The target is the bacterial UPF0225 protein PMI16_03187.

Target sequence: MAGKPDKQTCPCGKGIYDVCCGRFISGATVPETAEQLMRSRYTAFSLREEAYLRSTWHPDTLPDEPITAESDVKWIGLDVIKHKHLKDNDRDTDEATVEFVARFKVGGRAHRLHEVSSFVRQPDAAGVARWYYVDGAFPDDE

Starting minibinder sequence: SNPYGSRVRQDGDNLVLVLIDKDGNETHYRVRIEDAPDGTVIVYFLDDPERIPPARLRKGMSHFELFLALLRIVDRAFQ

Computed backbone of the complex, before any changes:
Amino acid sequence: MAGKPDKQTCPCGKGIYDVCCGRFISGATVPETAEQLMRSRYTAFSLREEAYLRSTWHPDTLPDEPITAESDVKWIGLDVIKHKHLKDNDRDTDEATVEFVARFKVGGRAHRLHEVSSFVRQPDAAGVARWYYVDGAFPDDE
Amino acid sequence: SNPYGSRVRQDGDNLVLVLIDKDGNETHYRVRIEDAPDGTVIVYFLDDPERIPPARLRKGMSHFELFLALLRIVDRAFQ
């Protein structure tokens, strides 16, 4: 159980934590879009919210290993470049991608993680439709 | 701010790890990832294989975990 201050800027950069990503991480509400989920997962990595990361990871791709075990990583910024909700015959599907650059520091050096993440929406064990992170790709745009 | 670092991009079937030194010079390593019969993956650094030997990693790493692993492999080879 965590008592979190509600006035801090969200690590994802899009507002005040409590009404930005904190509401998703606490479970008060469910992300409605893949972008909201992606931002909340970035914030969860930054705050080492292991349970949130595991519960939002698609079961087919969820690793066995702890997700936030790397204690020397500091996340220092996020830029969301593009969110695509995939369509079929002009209808939204249950698939989406989010392209982003996340920056992190290790050993005093800053690194850029440029990724296109894939997401699917499907029911959870209680039958509630939720977005899940599936996997990512490094873009080949240079 | 830190004046040097790295990034990873895709180039066809290979990844490219880009290392940036303190002067802004880039060194590019083409990296190939192959499945191994034992359920692990093998990472090959194609541009300097004698200095950076192949490494074995667990299957199912996220792209962030893989990026960190590549950085650590290079660190070990040049320490």

All structures and effects on binding here are a prediction model's estimates, presumably reasonable but never measured.

## Mutant 1: V8T

The starting design is our first reference. Its V8, in the first strand, rests against target F138, and the swap V8T replaces a methyl group with a hydroxyl. Predicted affinity decreases, so valine stays. Threonine still meets F138, but binder Q10 loses target D140 and binder L68 loses target F104. A polar group probably suits the aromatic ring less well.

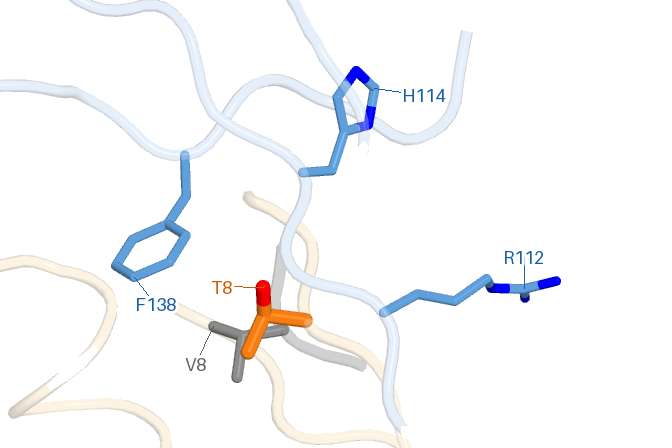
V8T beside target R112, H114 and F138, with the old side chain gray, the new one orange and target residues blue. Only one of the repeated predictions is pictured each time, with dashes for its possible hydrogen bonds; the text goes by what most predictions agree on, which may be fewer bonds.

## Mutant 2: F64M

F64, in the binder's first helix, sits among the hydrophobic target residues V73, W75, F104 and L113. With F64M, predicted binding is weaker, and the reference stands. Methionine keeps W75 and L113 and reaches target F45, but gives up V73 and F104. The flexible chain may fill the space beside F104 less well than the ring does.

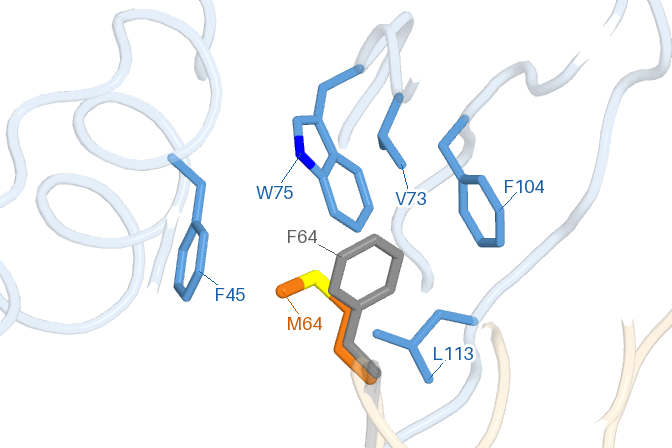
F64M with target F45, V73, W75, F104 and L113.

## Mutant 3: F67H

One helical turn along, binder F67 lies against target F104, H111, R112 and L113. F67H substitutes a smaller, more polar ring. Predicted affinity is about the same, and the swap is not kept. Histidine touches only F104, while binder F64 loses L113 and binder L68 loses target V73. The contacts do not explain why these losses cost so little.

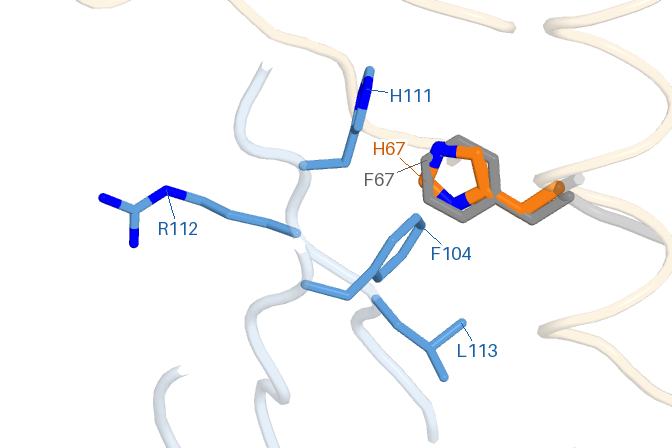
F67H with target F104, H111, R112 and L113.

## Mutant 4: G5N

G5N adds a side chain in the binder's first strand, where glycine only grazes target A110 and H111. The predicted effect is neutral, so glycine remains. Asparagine forms a backbone hydrogen bond with A110, while binder S6 loses its backbone hydrogen bond to H111. Gain and loss may cancel.

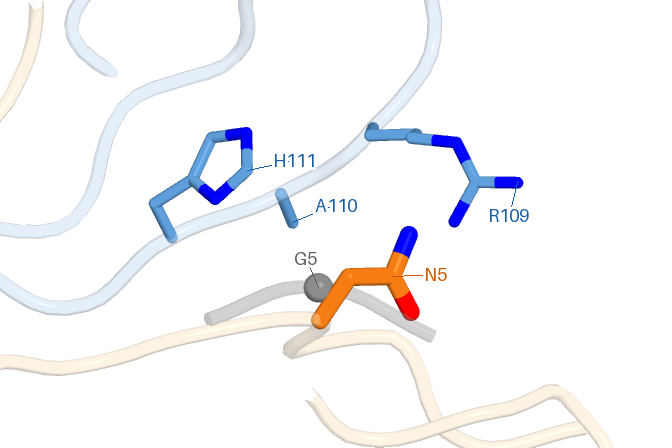
G5N near target R109, A110 and H111.

## Mutant 5: Y4W

Binder Y4, in the same strand, leans on target R109, and Y4W enlarges its aromatic group. Predicted binding hardly changes, and the reference keeps tyrosine. Tryptophan leaves R109 and only brushes target A110, which suggests that the ring's contact with the arginine brings little net benefit at this position.

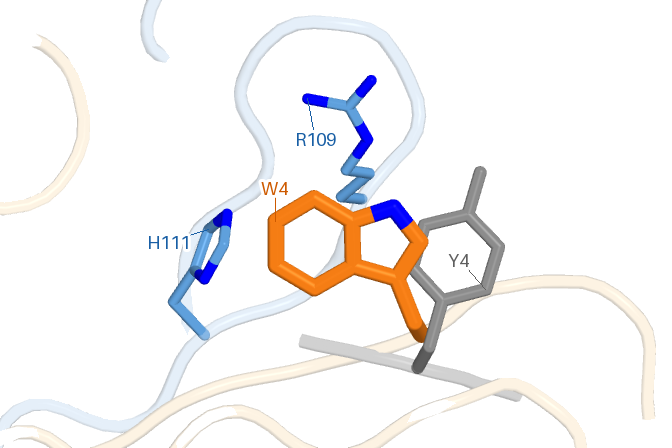
Y4W near target R109 and H111.

## Mutant 6: Q10R

Further along the strand, binder Q10 touches target F138 and D140 and shares a backbone hydrogen bond with target P139. Q10R introduces a positive charge. Predicted affinity holds level, and the swap is set aside. Arginine retains F138 and the P139 bond but loses D140. The backbone pairing, open to either residue, probably matters more than the side chain's tip.

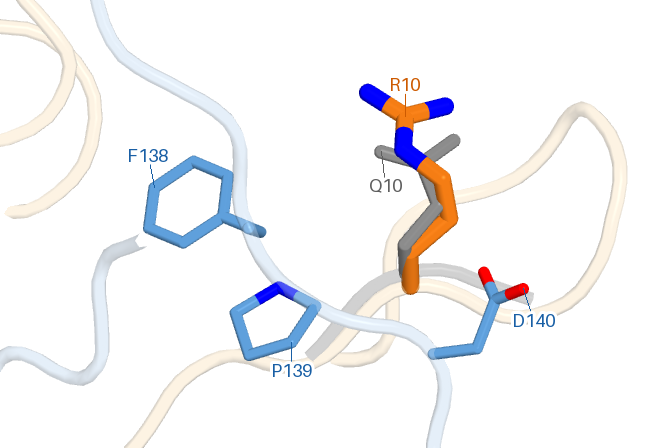
Q10R with target F138, P139 and D140.

## Mutant 7: V8Y

V8Y places a large aromatic residue where the binder's valine meets target F138. Predicted affinity is much lower, and valine is retained. Tyrosine still contacts F138, but binder Q10 parts from target D140 and binder L68 from target F104. The likely problem is bulk, with the ring displacing other parts of the interface.

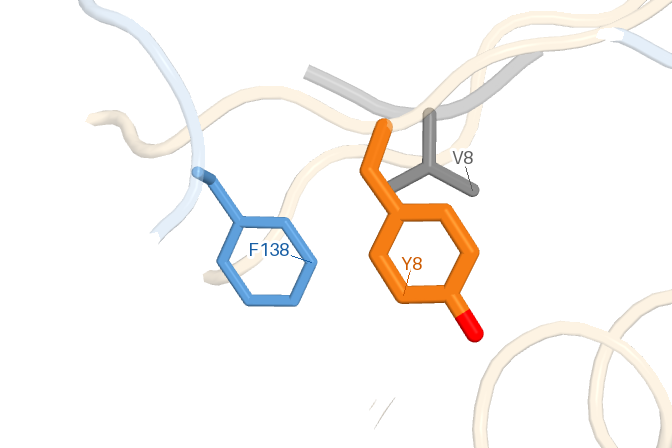
V8Y beside target F138.

## Mutant 8: F64V

F64V shortens the binder helix residue that contacts target V73, W75, F104 and L113. The predicted effect is negative, so the reference is unchanged. Valine reaches only W75. Binder H63 gains a hydrogen bond to target E115, but binder Y4, F67 and R72 lose target R109, R112 and D72, respectively. Valine seems too short to span this hydrophobic patch.

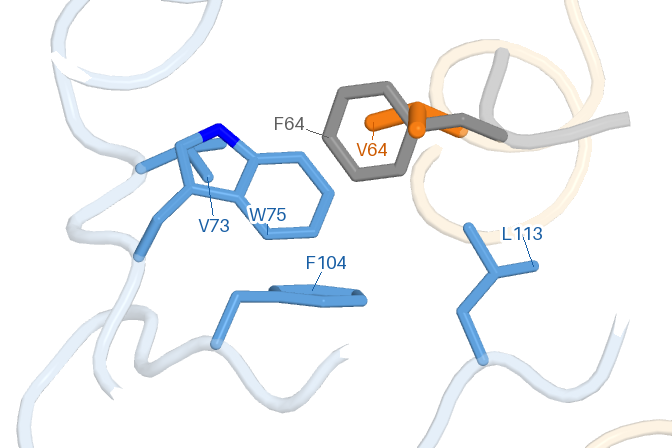
F64V with target V73, W75, F104 and L113.

## Mutant 9: R72K

R72, on the binder's first helix, forms salt bridges with target E70 and D72. R72K keeps the charge on a different group. Predicted affinity is essentially unchanged, and arginine stays. Lysine pairs with E70 alone, so the bridge to D72 appears dispensable.

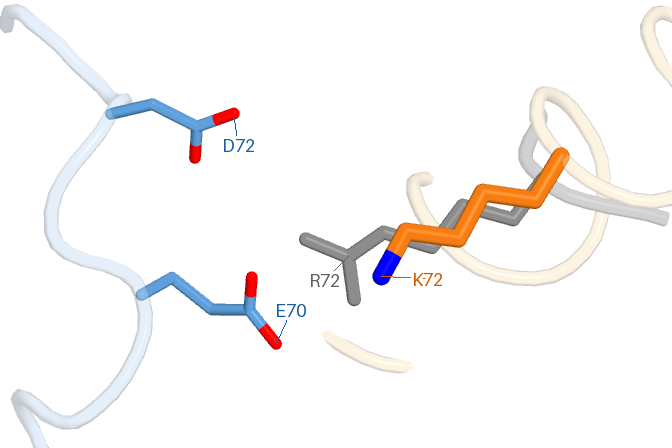
R72K with target E70 and D72.

## Mutant 10: R9K

R9K makes the same exchange in the binder's first strand, where R9 has only glancing contact with target F138, P139 and E142. Predicted binding is similar, and the swap is not adopted. Lysine forms a salt bridge with target D141, as does binder R7, while binder Q10 loses target D140. Charge pairs near the end of the target chain may add little because water competes for them.

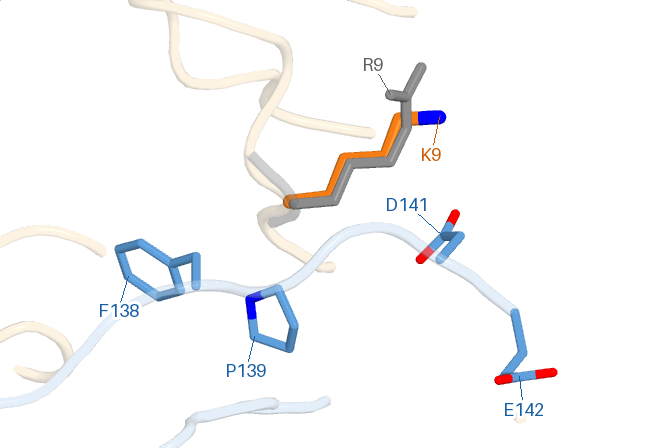
R9K with target F138, P139, D141 and E142.

## Mutant 11: Y4V

Y4V replaces the binder tyrosine lying against target R109 with a small, branched residue. Predicted affinity increases, and this mutant becomes the reference. V4 gives up the R109 contact and makes a backbone hydrogen bond with target A110. Removing the large ring plausibly lets the strands pair more closely, which tryptophan does not achieve. The gain comes even though binder D11 now sits near the like-charged target D140.

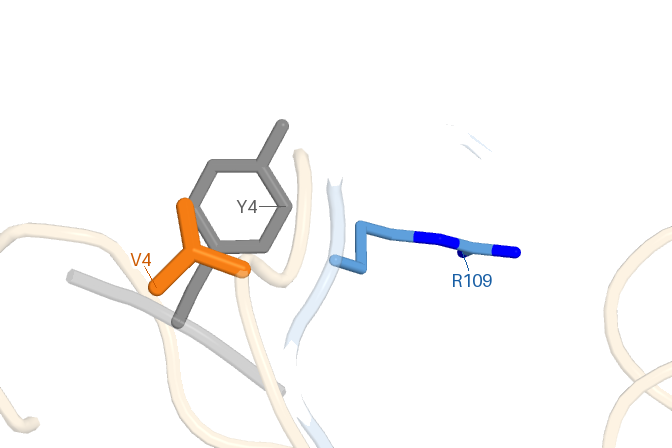
Y4V beside target R109.

## Mutant 12: F64M

F64M is now made with V4 in place, again replacing the binder ring that contacts target V73, W75, F104 and L113. Predicted binding is far weaker, and phenylalanine stays. Here methionine holds only W75. As in the earlier methionine and valine mutants, F104 is lost, and the poorly filled patch probably accounts for the decline.

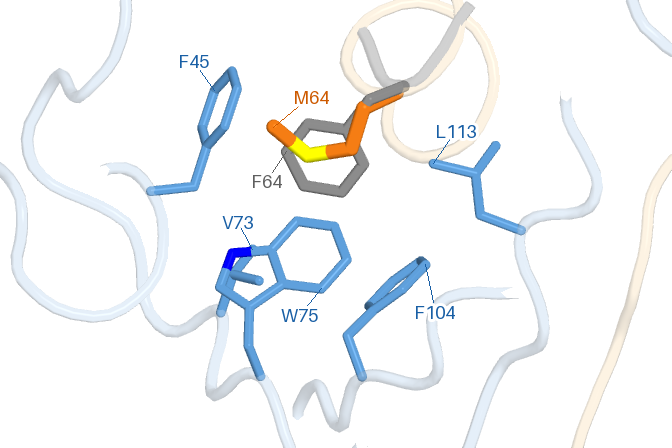
F64M among target F45, V73, W75, F104 and L113.

## Mutant 13: S6Q

Binder S6, in the first strand, hydrogen bonds to target H111 and pairs with the backbone of target R112. S6Q lengthens this polar side chain. Predicted affinity decreases sharply, so serine is retained.

Glutamine hydrogen bonds to target R109 and H111 and pairs with the backbones of target A110 and R112. However, binder V4 loses its bond to A110, binder F67 loses R112, and binder D75 loses a salt bridge with R109. The longer residue seems to make its own contacts at its neighbors' expense.

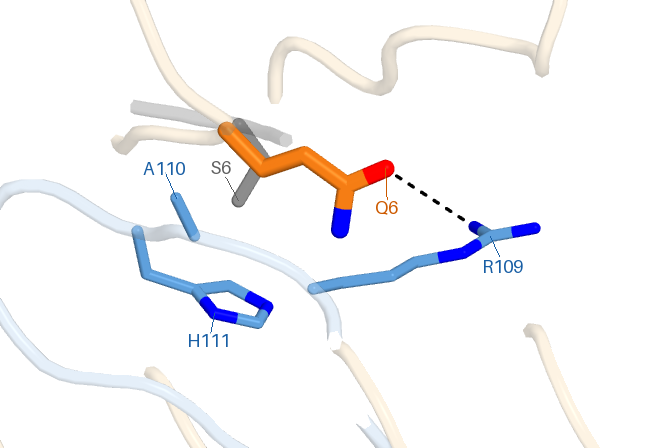
S6Q with target R109, A110 and H111.

## Mutant 14: V8F

V8F exchanges the binder valine next to target F138 for an aromatic residue without tyrosine's hydroxyl. The predicted effect is strongly negative, and the swap is dropped. The F138 contact persists, binder F67 now reaches F138 too, and binder L71 reaches target F104. Yet binder S6 loses its backbone bond to target H111, and binder F64 loses target V73. Since both rings fare badly, size is a likelier cause than the hydroxyl.

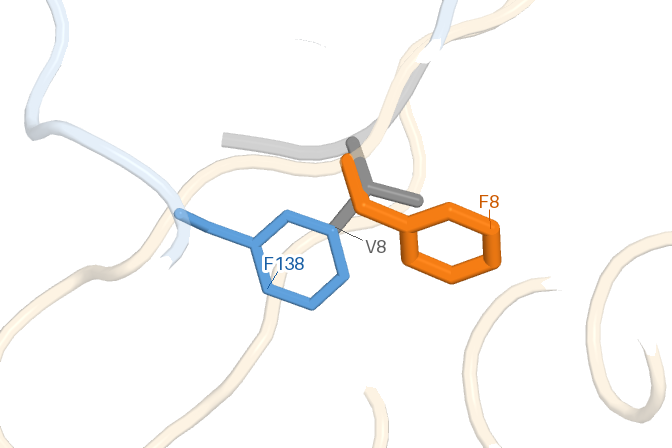
V8F beside target F138.

## Mutant 15: R58H

R58, in a binder loop, lies against target E65 and forms a salt bridge with it. R58H puts a shorter, mostly uncharged residue there. Predicted affinity stays about level, and the reference keeps arginine. Histidine has no consistent contact with the target, suggesting that this salt bridge contributes little.

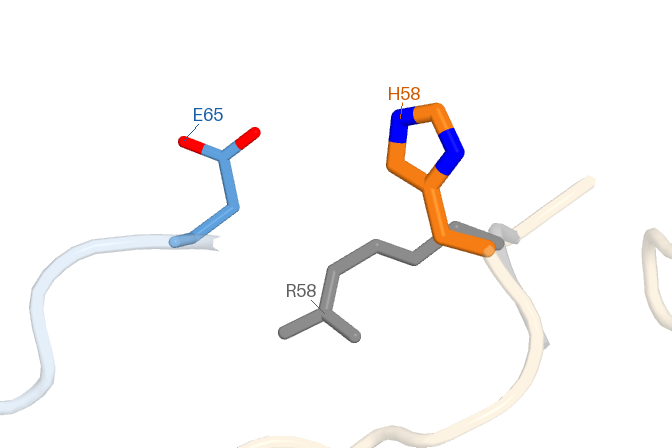
R58H near target E65.

## Mutant 16: P3Y

Binder P3, in the loop before the first strand, scarcely reaches target R109. With P3Y, predicted binding is stronger, and the swap joins V4 in a new reference. Tyrosine lies against R109 and hydrogen bonds to it, including through the backbone. An aromatic ring is a good partner for arginine's flat, charged group, and removing proline may also free the backbone to approach.

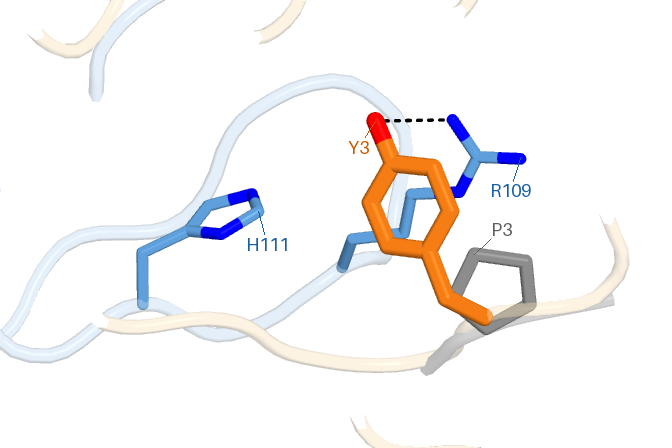
P3Y with target R109 and H111.

## Mutant 17: V4Q

Binder V4 pairs with the backbone of target A110, and V4Q makes its side chain longer and polar. There is no appreciable change in predicted affinity, so valine remains. Glutamine preserves the A110 bond, although binder R9 loses a salt bridge with target E142. This supports the idea that position 4 works through its backbone.

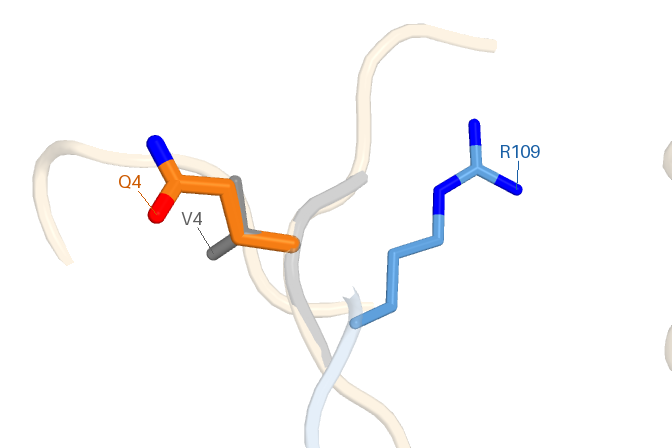
V4Q near target R109.

## Mutant 18: H63T

H63, at the start of the binder's first helix, rests on target G136, A137 and F138 and hydrogen bonds to the G136 backbone. H63T installs a smaller residue with a hydroxyl. Predicted affinity is higher, making this mutant the reference. Threonine still touches that stretch but trades the G136 bond for a hydrogen bond and close contact with target E115. A hydroxyl paired with a carboxylate, on a compact side chain, probably fits this site better.

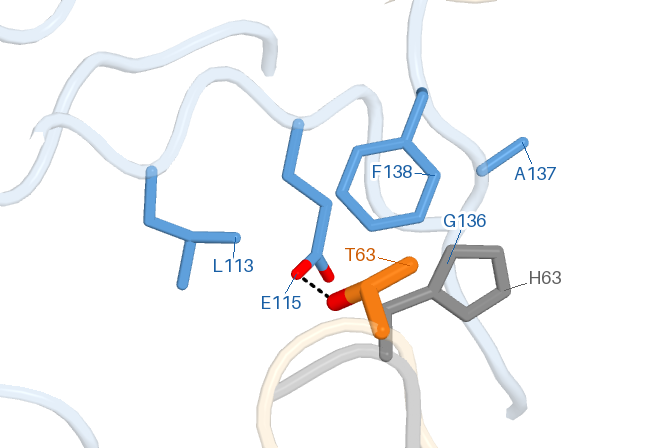
H63T with target L113, E115, G136, A137 and F138.

## Mutant 19: F64L

F64L puts a branched aliphatic residue where the binder's ring meets target V73, W75, F104 and L113. Predicted binding is comparable, and the reference keeps phenylalanine. Leucine loses V73 and L113 but holds W75 and, unlike methionine or valine, F104. Bridging W75 and F104 may therefore matter more than being aromatic.

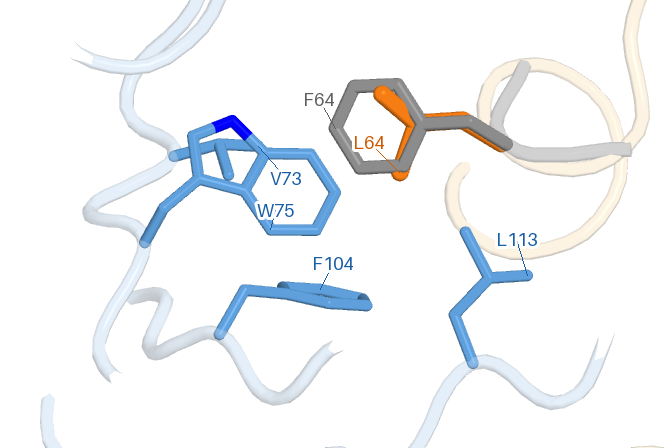
F64L with target V73, W75, F104 and L113.

## The resulting design

The best design carries Y4V, P3Y and H63T, and its predicted affinity is much higher than that of the start. Its interface is modelled with confidence.

Final sequence: SNYVGSRVRQDGDNLVLVLIDKDGNETHYRVRIEDAPDGTVIVYFLDDPERIPPARLRKGMSTFELFLALLRIVDRAFQ

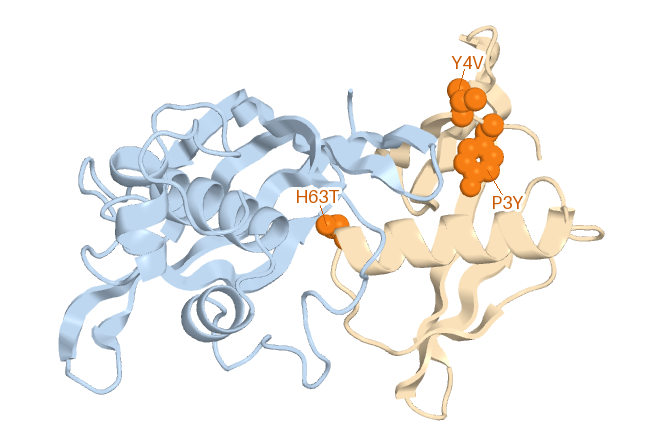
The whole final complex, with the target pale blue, the binder pale orange and the side chains that differ from the start as orange spheres.

## What the target wants

The predictions favor a binder strand that pairs with the target backbone at A110, R112 and P139. Along that strand, they prefer valine or glutamine to a large ring at position 4, a small serine at position 6, and a compact, nonpolar valine at position 8 against target F138. Just before the strand, tyrosine at position 3 engages target R109.

On the binder helix, they favor threonine at position 63 to bond with target E115, and phenylalanine or leucine at position 64 to reach both target W75 and F104. Binder positions 5, 9, 10, 58, 67 and 72 each tolerate the one alternative tried, and swaps at the binder's charged positions make little predicted difference.

The choices predicted to weaken binding are aromatic rings or threonine at binder position 8, glutamine at position 6, and methionine or valine at position 64.